# Nanobody substitutions against a Bacillota DUF2087 protein

The target was a DUF2087 domain-containing protein from Bacillota bacterium.

Target sequence: MEKKEKVLQTFMPGGQVKAWPAKLSKQLVILDELARDFELGISYEEKEVNDIIANRYEDYCLVRRMFVDLGFMRRENGVYQLLPEQNWPTYVGEE

Starting nanobody, numbered sequentially along the chain: QVQLQESGGGLVQAGGSLRLSCAASGNDIVILGMGWYRQAPGKEREFVASIRGEIIKKYADSVKGRFTISRDNAKNTVYLQMNSLKPEDTAVYYCAVEVLPDDMVGKPIQYWGQGTQVTVSS

A model of the two together, with the target as the first chain:
């Protein structure tokens, strides 16, 4: 079983986030999975982003903030857009 | 802890080109932004260019149109292509890397390279 699959199985059984991991490397795996619910080229209002995240995890404010801060999304004038996967953060030194 | 390895500096004639690179490595970090600052003799360190991911780029007015920043996320390496160099571009160029700490509520921390000398002769 790949490391990413094990993280998802532990923290997102059945596709729902049941616990938020303490380690940054594991948080990035969760965020990567959540970001894939969004489509490139689509503009989302904040409520739409919240509703999509809420299907997976109740703390949508945390996830939405991290999407922007970590470079999964950009936000301009209250409008969110997914960034290409090449822009998404990479964890360095993962074990 | 973040280690930065800068290269590509040197002596060049006015109108010439140089390409700087800076590779970042470390343990248990996320690299958010990478960029370049410079410090000329007797002057304060000034912003040159930054990039977030591979797409979101910013430049100081003094280098727009002459310098191009780029980044290879897979290698965690940032590049600065410097064209049409002028004597006033002479400075020590510092790689700057914005790192998210292990504490998820913390603010990004900026790390600096040791600097590489760029000298542009008339």
């Amino acid at each position: 079983m790949e490391k990413k699959e094990k993280v998802l199985q532990t923290f997102m059984p059945g596709g729902q986030v049941k616990a938020w991991p303490a380690k940054l490397s594991k948080q990035l795996v969760i965020l990567d999975e959540l970001a894939r619910d969004f489509e490139l080229g689509i503009s989302y209002e904040e409520k739409e982003v919240n509703d999509i995240i809420a299907n997976r995890y109740e703390d949508y404010c945390l996830v939405r903030r991290m999407f922007v801060d970590l470079g999964f999304m950009r936000r301009e004038n209250g409008v969110y857009q997914l960034l290409p996967e090449q822009n998404w953060p990479t964890y360095v030194g993962e074990e | 802890q973040v280690q930065l390895q800068e290269s590509g500096g040197g002596l060049v004639q006015a109108g010439g080109s140089l390409r700087l690179s800076c590779a970042a490595s470390g343990n248990d970090i996320v690299i958010l932004g990478m960029g370049w600052y410079r410090q000329a003799p007797g002057k304060e360190r000034e912003f040159v260019a930054s990039i977030r991911g591979e797409i979101i780029k910013k430049y100081a007015d003094s280098v727009k149109g002459r310098f191009t920043i780029s980044r290879d996320n897979a290698k965690n390496t940032v590049y600065l292509q410097m064209n049409s160099l002028k004597p006033e571009d002479t400075a020590v160029y510092y790689c700057a890397v914005e790192v998210l700490p292990d504490d998820m509520v913390g603010k990004p921390i900026q790390y600096w390279g040791q600097g590489t000398q760029v000298t542009v002769s008339s």

All structures and binding effects here were computed, and however plausible they look, none was measured.

## CDR1 and the target strand around Val92

Step 1. With D28K, the binder likely ranked above the starting design. Asp28 had hydrogen bonded to the target's Tyr91. Lysine gave up that bond but still lay against the ring and kept the backbone pairing with target Val92, while binder Asn27 gained a hydrogen bond to the backbone of target Glu94. Removing a negative charge near that glutamate may have helped. This variant became the parent, the best design so far and the base for the next step.

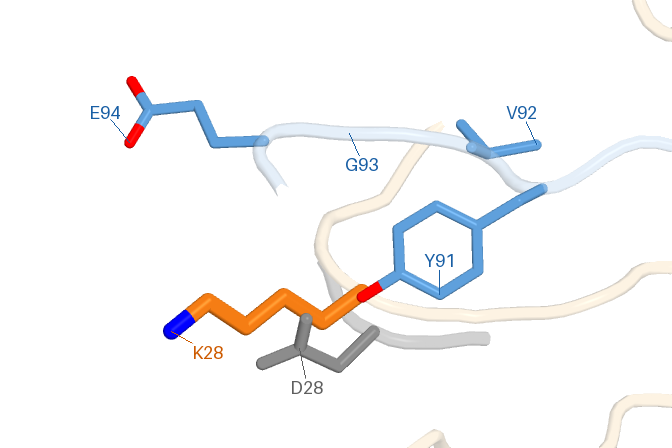
D28K near target Tyr91, Val92 and Glu94, with the old side chain gray, the new one orange and target residues blue. The close-ups each come from a single predicted structure, whose polar contacts are dashed; a bond that most other predictions lack is treated as absent in the text.

Step 2. After K28N+R52G, predicted binding improved, and both substitutions were kept. Asn28 restored the hydrogen bond to target Tyr91. In CDR2, Arg52 had reached the backbone of target Asp69, whereas Gly52 used its own backbone to bond to target Asn87. Binder Ile31 also gained a backbone pairing with target Thr90. The credit could not be divided between the two substitutions.

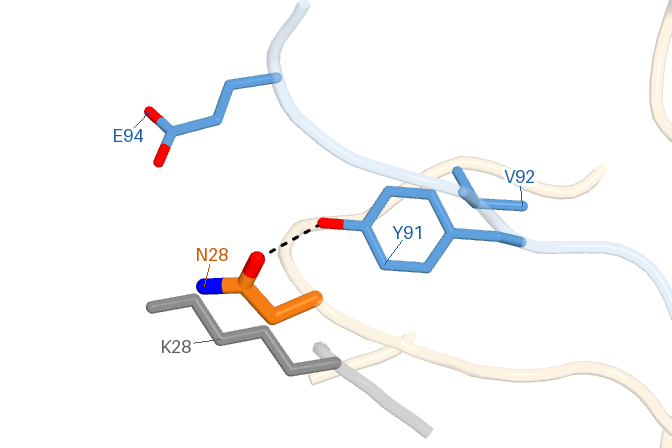
K28N with target Tyr91, Val92 and Glu94.

Step 3. For I31P, the computed result was a large loss relative to the parent. Ile31 had paired with the backbone of target Thr90 and rested on Val92, but the variant could not be placed reliably on the target. Proline has no amide hydrogen and restricts the backbone, which probably disrupted that strand pairing.

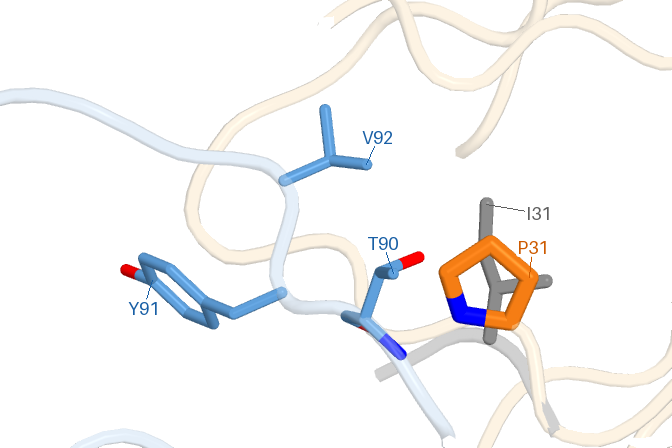
I31P overlaid on the parent's pose, with target Thr90, Tyr91 and Val92.

## CDR2 and the surface around target Asn87

Step 4. Once I56S was introduced, the modelled interaction strengthened, giving a new parent. Ile56 had sat against target Leu83 and Pro84, while serine only grazed those residues, Arg74 and Asn87. Lost packing does not explain a gain, though a small polar side chain may have let the loop settle more comfortably.

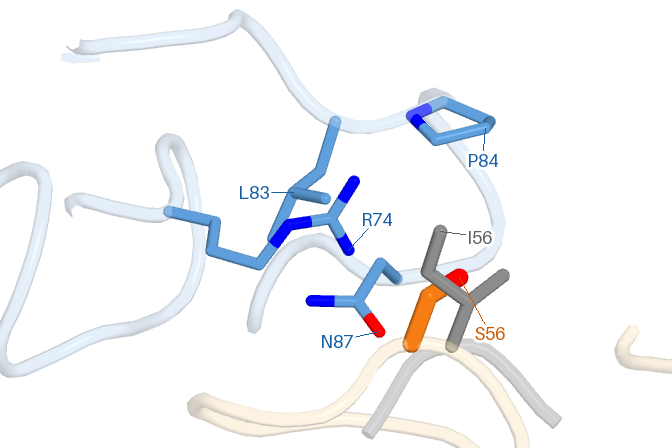
I56S with target Arg74, Leu83, Pro84 and Asn87.

Step 5. Following G53F+S56R, the complex was predicted to be less stable, and the pair was dropped. Gly53 had made a backbone hydrogen bond to target Asn87, which Phe53 lost while making little contact of its own. Arg56 reached target Leu83 but brought a positive charge close to target Arg74. Either the missing bond or the repulsion could have been responsible.

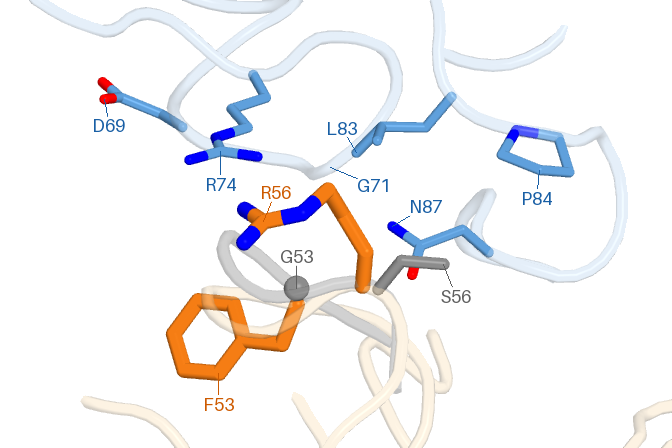
G53F+S56R with target Asp69, Gly71, Arg74, Leu83 and Asn87.

Step 6. With G52E+D102T, the binder likely ranked far below the parent, and no dependable binding pose emerged. Gly52 had bonded to target Asn87. Asp102, in CDR3, had nestled against target Lys23 and Ser25, hydrogen bonding to the Ser25 side chain and the backbone of Leu24 and Ser25. Two attachment points changed together, so neither could be singled out.

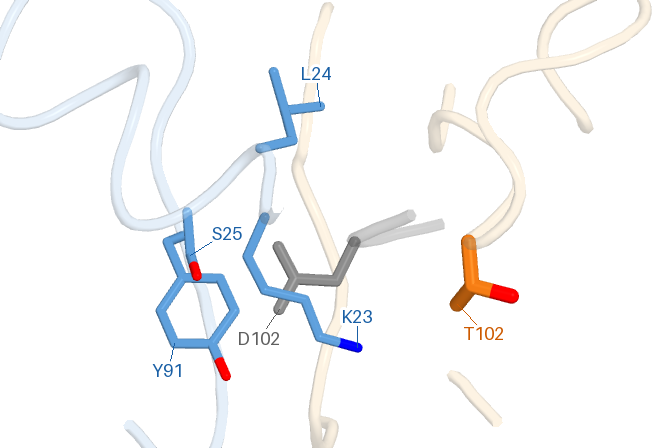
D102T overlaid on the parent's pose, with target Lys23, Leu24 and Ser25.

Step 7. Predicted binding deteriorated sharply after G52K. Lys52 hardly met target Asn87, and the backbone bonds to it from binder positions 52 and 53 both disappeared, although binder Glu54 picked one up. Binder Ile51 also left target Gln86. This suggested that the loop needed glycine's small size or backbone freedom to lie this way.

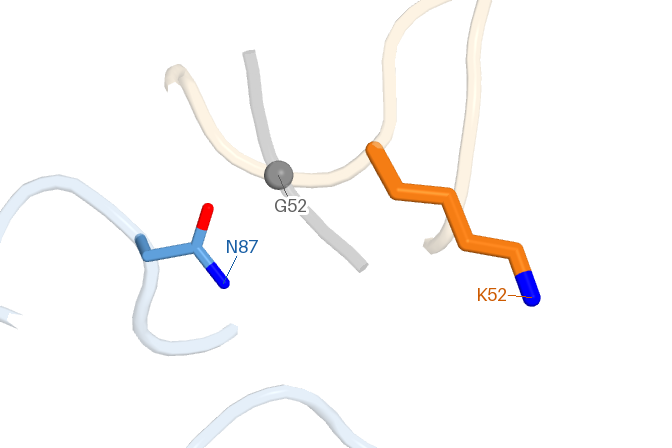
G52K beside target Asn87.

Step 8. For G52H+L100V, the calculation gave a large loss against the parent. Val100 still touched target Leu24, as Leu100 had. His52, however, repeated the lysine pattern: positions 52 and 53 lost their bonds to target Asn87, and Ile51 lost target Gln86. That made histidine the likelier cause, though L100V was never tested alone.

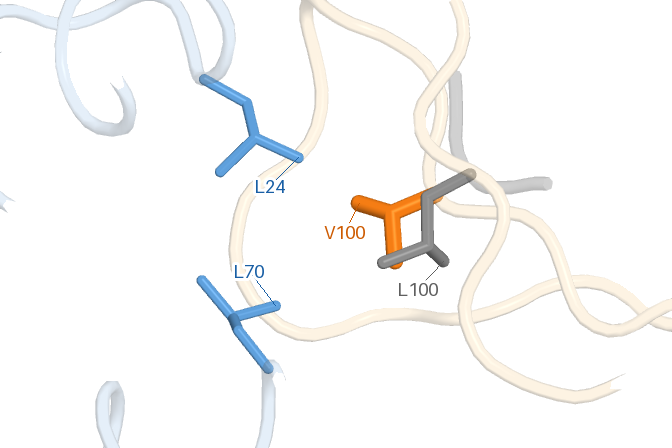
L100V with target Leu24 and Leu70.

## The CDR1 and CDR2 backbones

Step 9. Once N28D+I29P was introduced, the predicted interaction weakened. Both positions kept their backbone pairing with target Val92, and Asp28 traded the Tyr91 hydrogen bond for salt bridges to target Lys3 and Lys23. Meanwhile, binder Asp102 lost its contact with Lys23 and its bonds to target Leu24. The new salt bridges may have come at the expense of CDR3's hold, but proline's share was unknown.

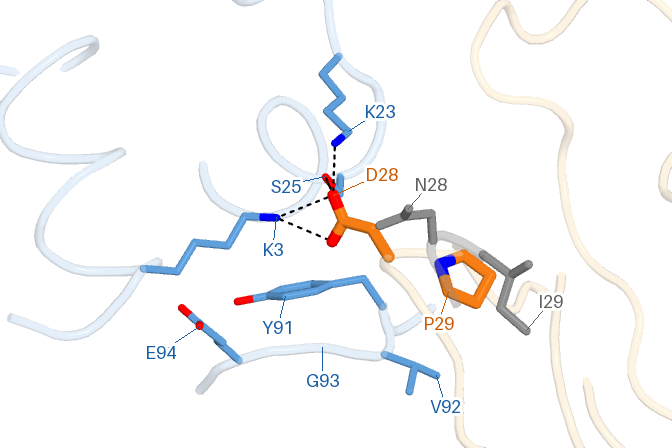
N28D+I29P with target Lys3, Lys23, Ser25, Tyr91 and Val92.

Step 10. Following G52N, the modelled complex was much less stable. Even this modest polar side chain cost the backbone bonds from positions 52 and 53 to target Asn87, along with the packing of binder Ile51 and Arg71 against target Gln86. Asparagine is neutral, so charge alone was an unlikely explanation for the losses at position 52.

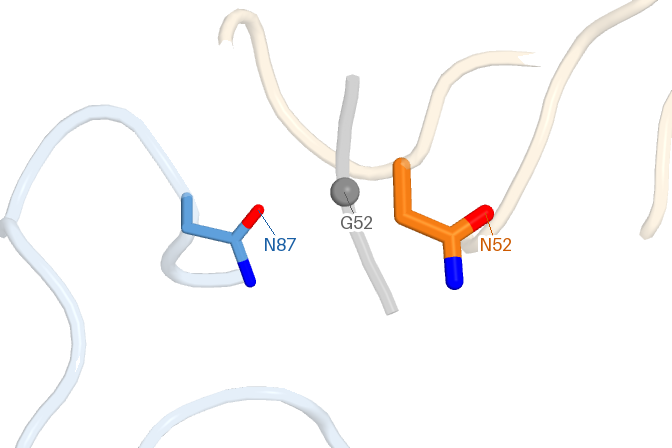
G52N beside target Asn87.

Step 11. With G52L, the binder likely ranked far below the parent. Leu52 lost glycine's bond to target Asn87 and merely brushed Val68 and Asp69. CDR1 was affected too, as Ile31 lost its pairing with target Thr90. A hydrophobic side chain thus fared no better than the polar ones, again pointing to a preference for glycine.

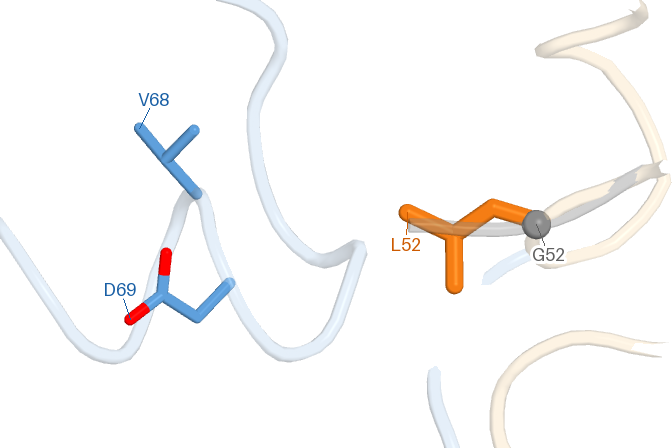
G52L with target Val68 and Asp69, the parent laid onto the variant's pose.

Step 12. After I29M, predicted binding remained comparable, and the parent stayed unchanged. Methionine preserved the backbone pairing with target Val92 but lost isoleucine's packing against it. A new hydrogen bond from binder framework residue Asn76 to the backbone of target Tyr91 may have compensated.

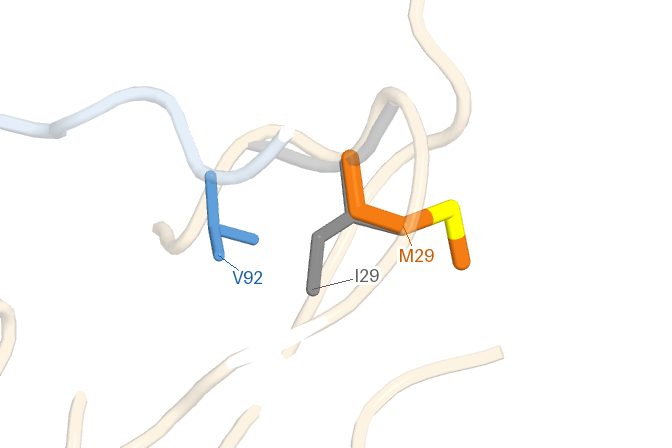
I29M beside target Val92.

Step 13. For I29Y, the computed result was a gain over the parent, and tyrosine was carried forward. Like isoleucine, it both paired with target Val92 and packed against it. Binder Val30 and Asp102 gained contact with target Tyr91, and Asn27 bonded to the Glu94 backbone. The ring may have seated CDR1 better along the strand.

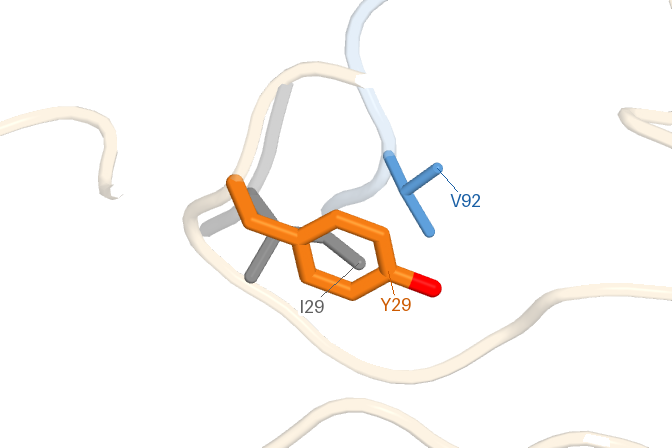
I29Y beside target Val92.

Step 14. Once I55G was introduced, the predicted interaction weakened greatly, leaving no trustworthy pose. Ile55 had only skimmed target Asn87, so direct contacts did not explain this. Another glycine so close to Gly52 and Gly53 might have made CDR2 too flexible.

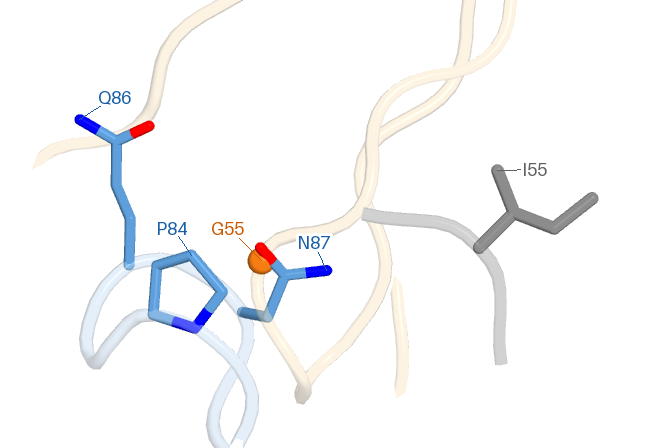
I55G overlaid on the parent's pose, with target Pro84, Gln86 and Asn87.

## Side chains across the three loops

Step 15. Following N27W+I51Y, the complex was predicted to be more stable, and this became the parent. Trp27 replaced a hydrogen bond to the backbone of target Glu94 with packing against that residue. Tyr51 kept isoleucine's contact with target Gln86 and extended it to Asn87. Binder Glu54 and Ile55 also gained hydrogen bonds to target Arg75 and Arg74, respectively. Broader coverage plausibly helped, but neither aromatic was tested separately.

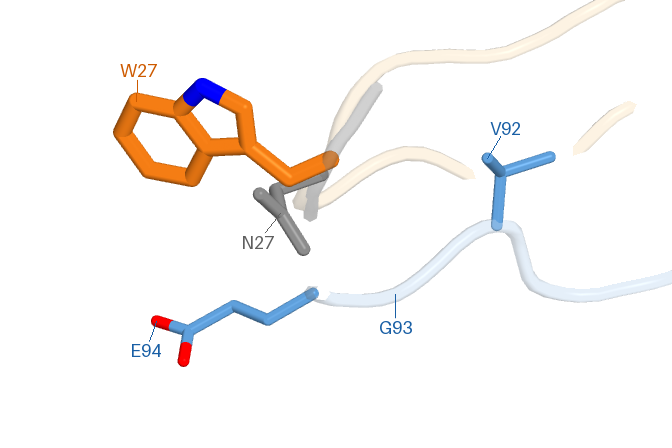
N27W with target Val92, Gly93 and Glu94.

Step 16. With D102M, the binder likely ranked far below the parent and had no convincing pose. Asp102 had hydrogen bonded to target Leu24 and Ser25 while touching Lys23 and Tyr91. A short carboxylate suits backbone amides and a serine hydroxyl, and methionine presumably could not reproduce that network. Its loss could also account for the threonine variant in step 6.

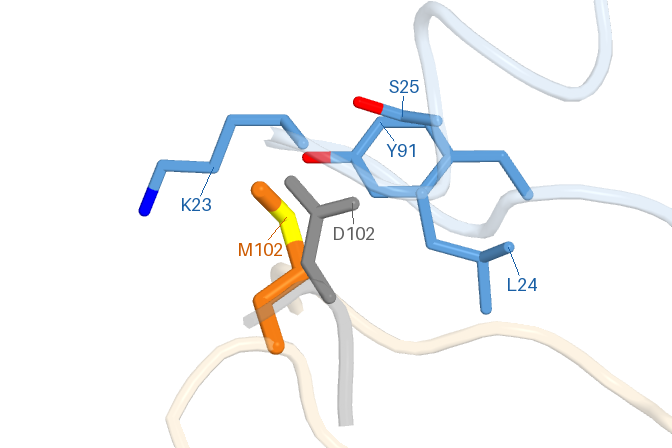
D102M overlaid on the parent's pose, with target Lys23, Leu24 and Ser25.

Step 17. Predicted binding deteriorated markedly after I31F+S56Y. Phe31 kept the pairing with target Thr90 but lost the packing on Val92. Ser56, which by now hydrogen bonded to target Asn87, gave way to a ring lying against Leu83, Pro84 and Asn87. Binder Glu54 lost its contacts with target Val68, Arg74 and Arg75. Bulk at position 56 may have displaced CDR2, though Phe31 could also have contributed.

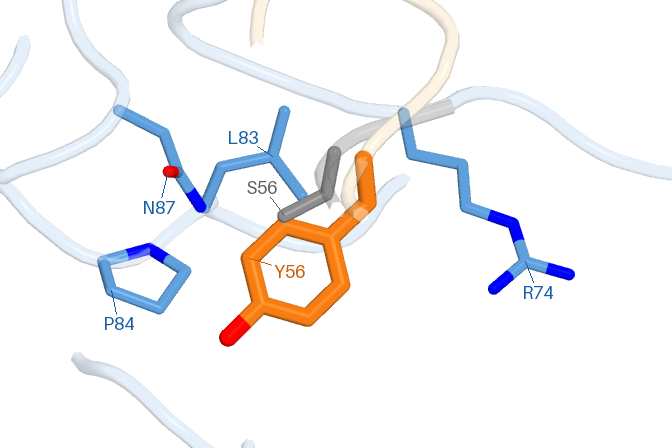
S56Y with target Arg74, Leu83, Pro84 and Asn87.

## What this target wants from a binder

The best design came from step 15 and carried N27W+D28N+I29Y+I51Y+R52G+I56S. It was predicted to bind far better than the start, with a confidently modelled interface.

Final sequence: QVQLQESGGGLVQAGGSLRLSCAASGWNYVILGMGWYRQAPGKEREFVASYGGEISKKYADSVKGRFTISRDNAKNTVYLQMNSLKPEDTAVYYCAVEVLPDDMVGKPIQYWGQGTQVTVSS

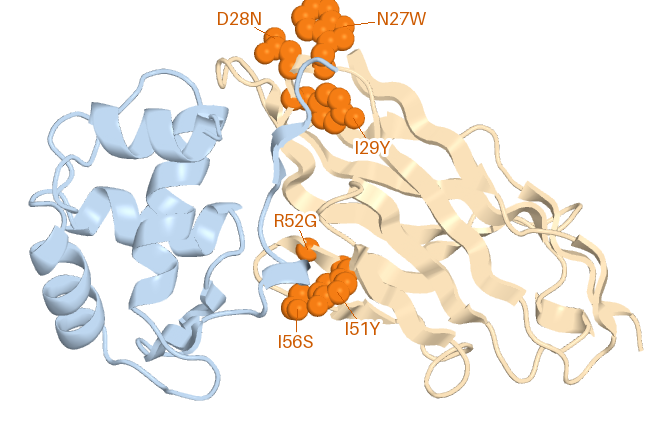
The whole final complex, target pale blue and binder pale orange, with side chains that differ from the start as orange spheres.

The predictions favored a CDR1 that paired backbone to backbone with target Thr90 and Val92, with Tyr29 and Ile31 against Val92 and hydrophobic Val30 against target Leu24, Leu28 and Tyr91. Trp27 and Asn28 belonged to this arrangement, though each arrived with another substitution.

In CDR2, they favored Gly52 and Gly53 offering their backbones to target Asn87, a small polar Ser56, and Tyr51 over Gln86 and Asn87. In CDR3, they favored Asp102 bonding to target Leu24 and Ser25, with Leu100 resting on Leu24.

The changes to avoid, on the same computed evidence, were any side chain at 52, proline at 31, glycine at 55 and replacement of Asp102. Bulk at 31, 53 or 56 and positive charge near target Arg74 also looked unfavorable, though these were tested only in combination.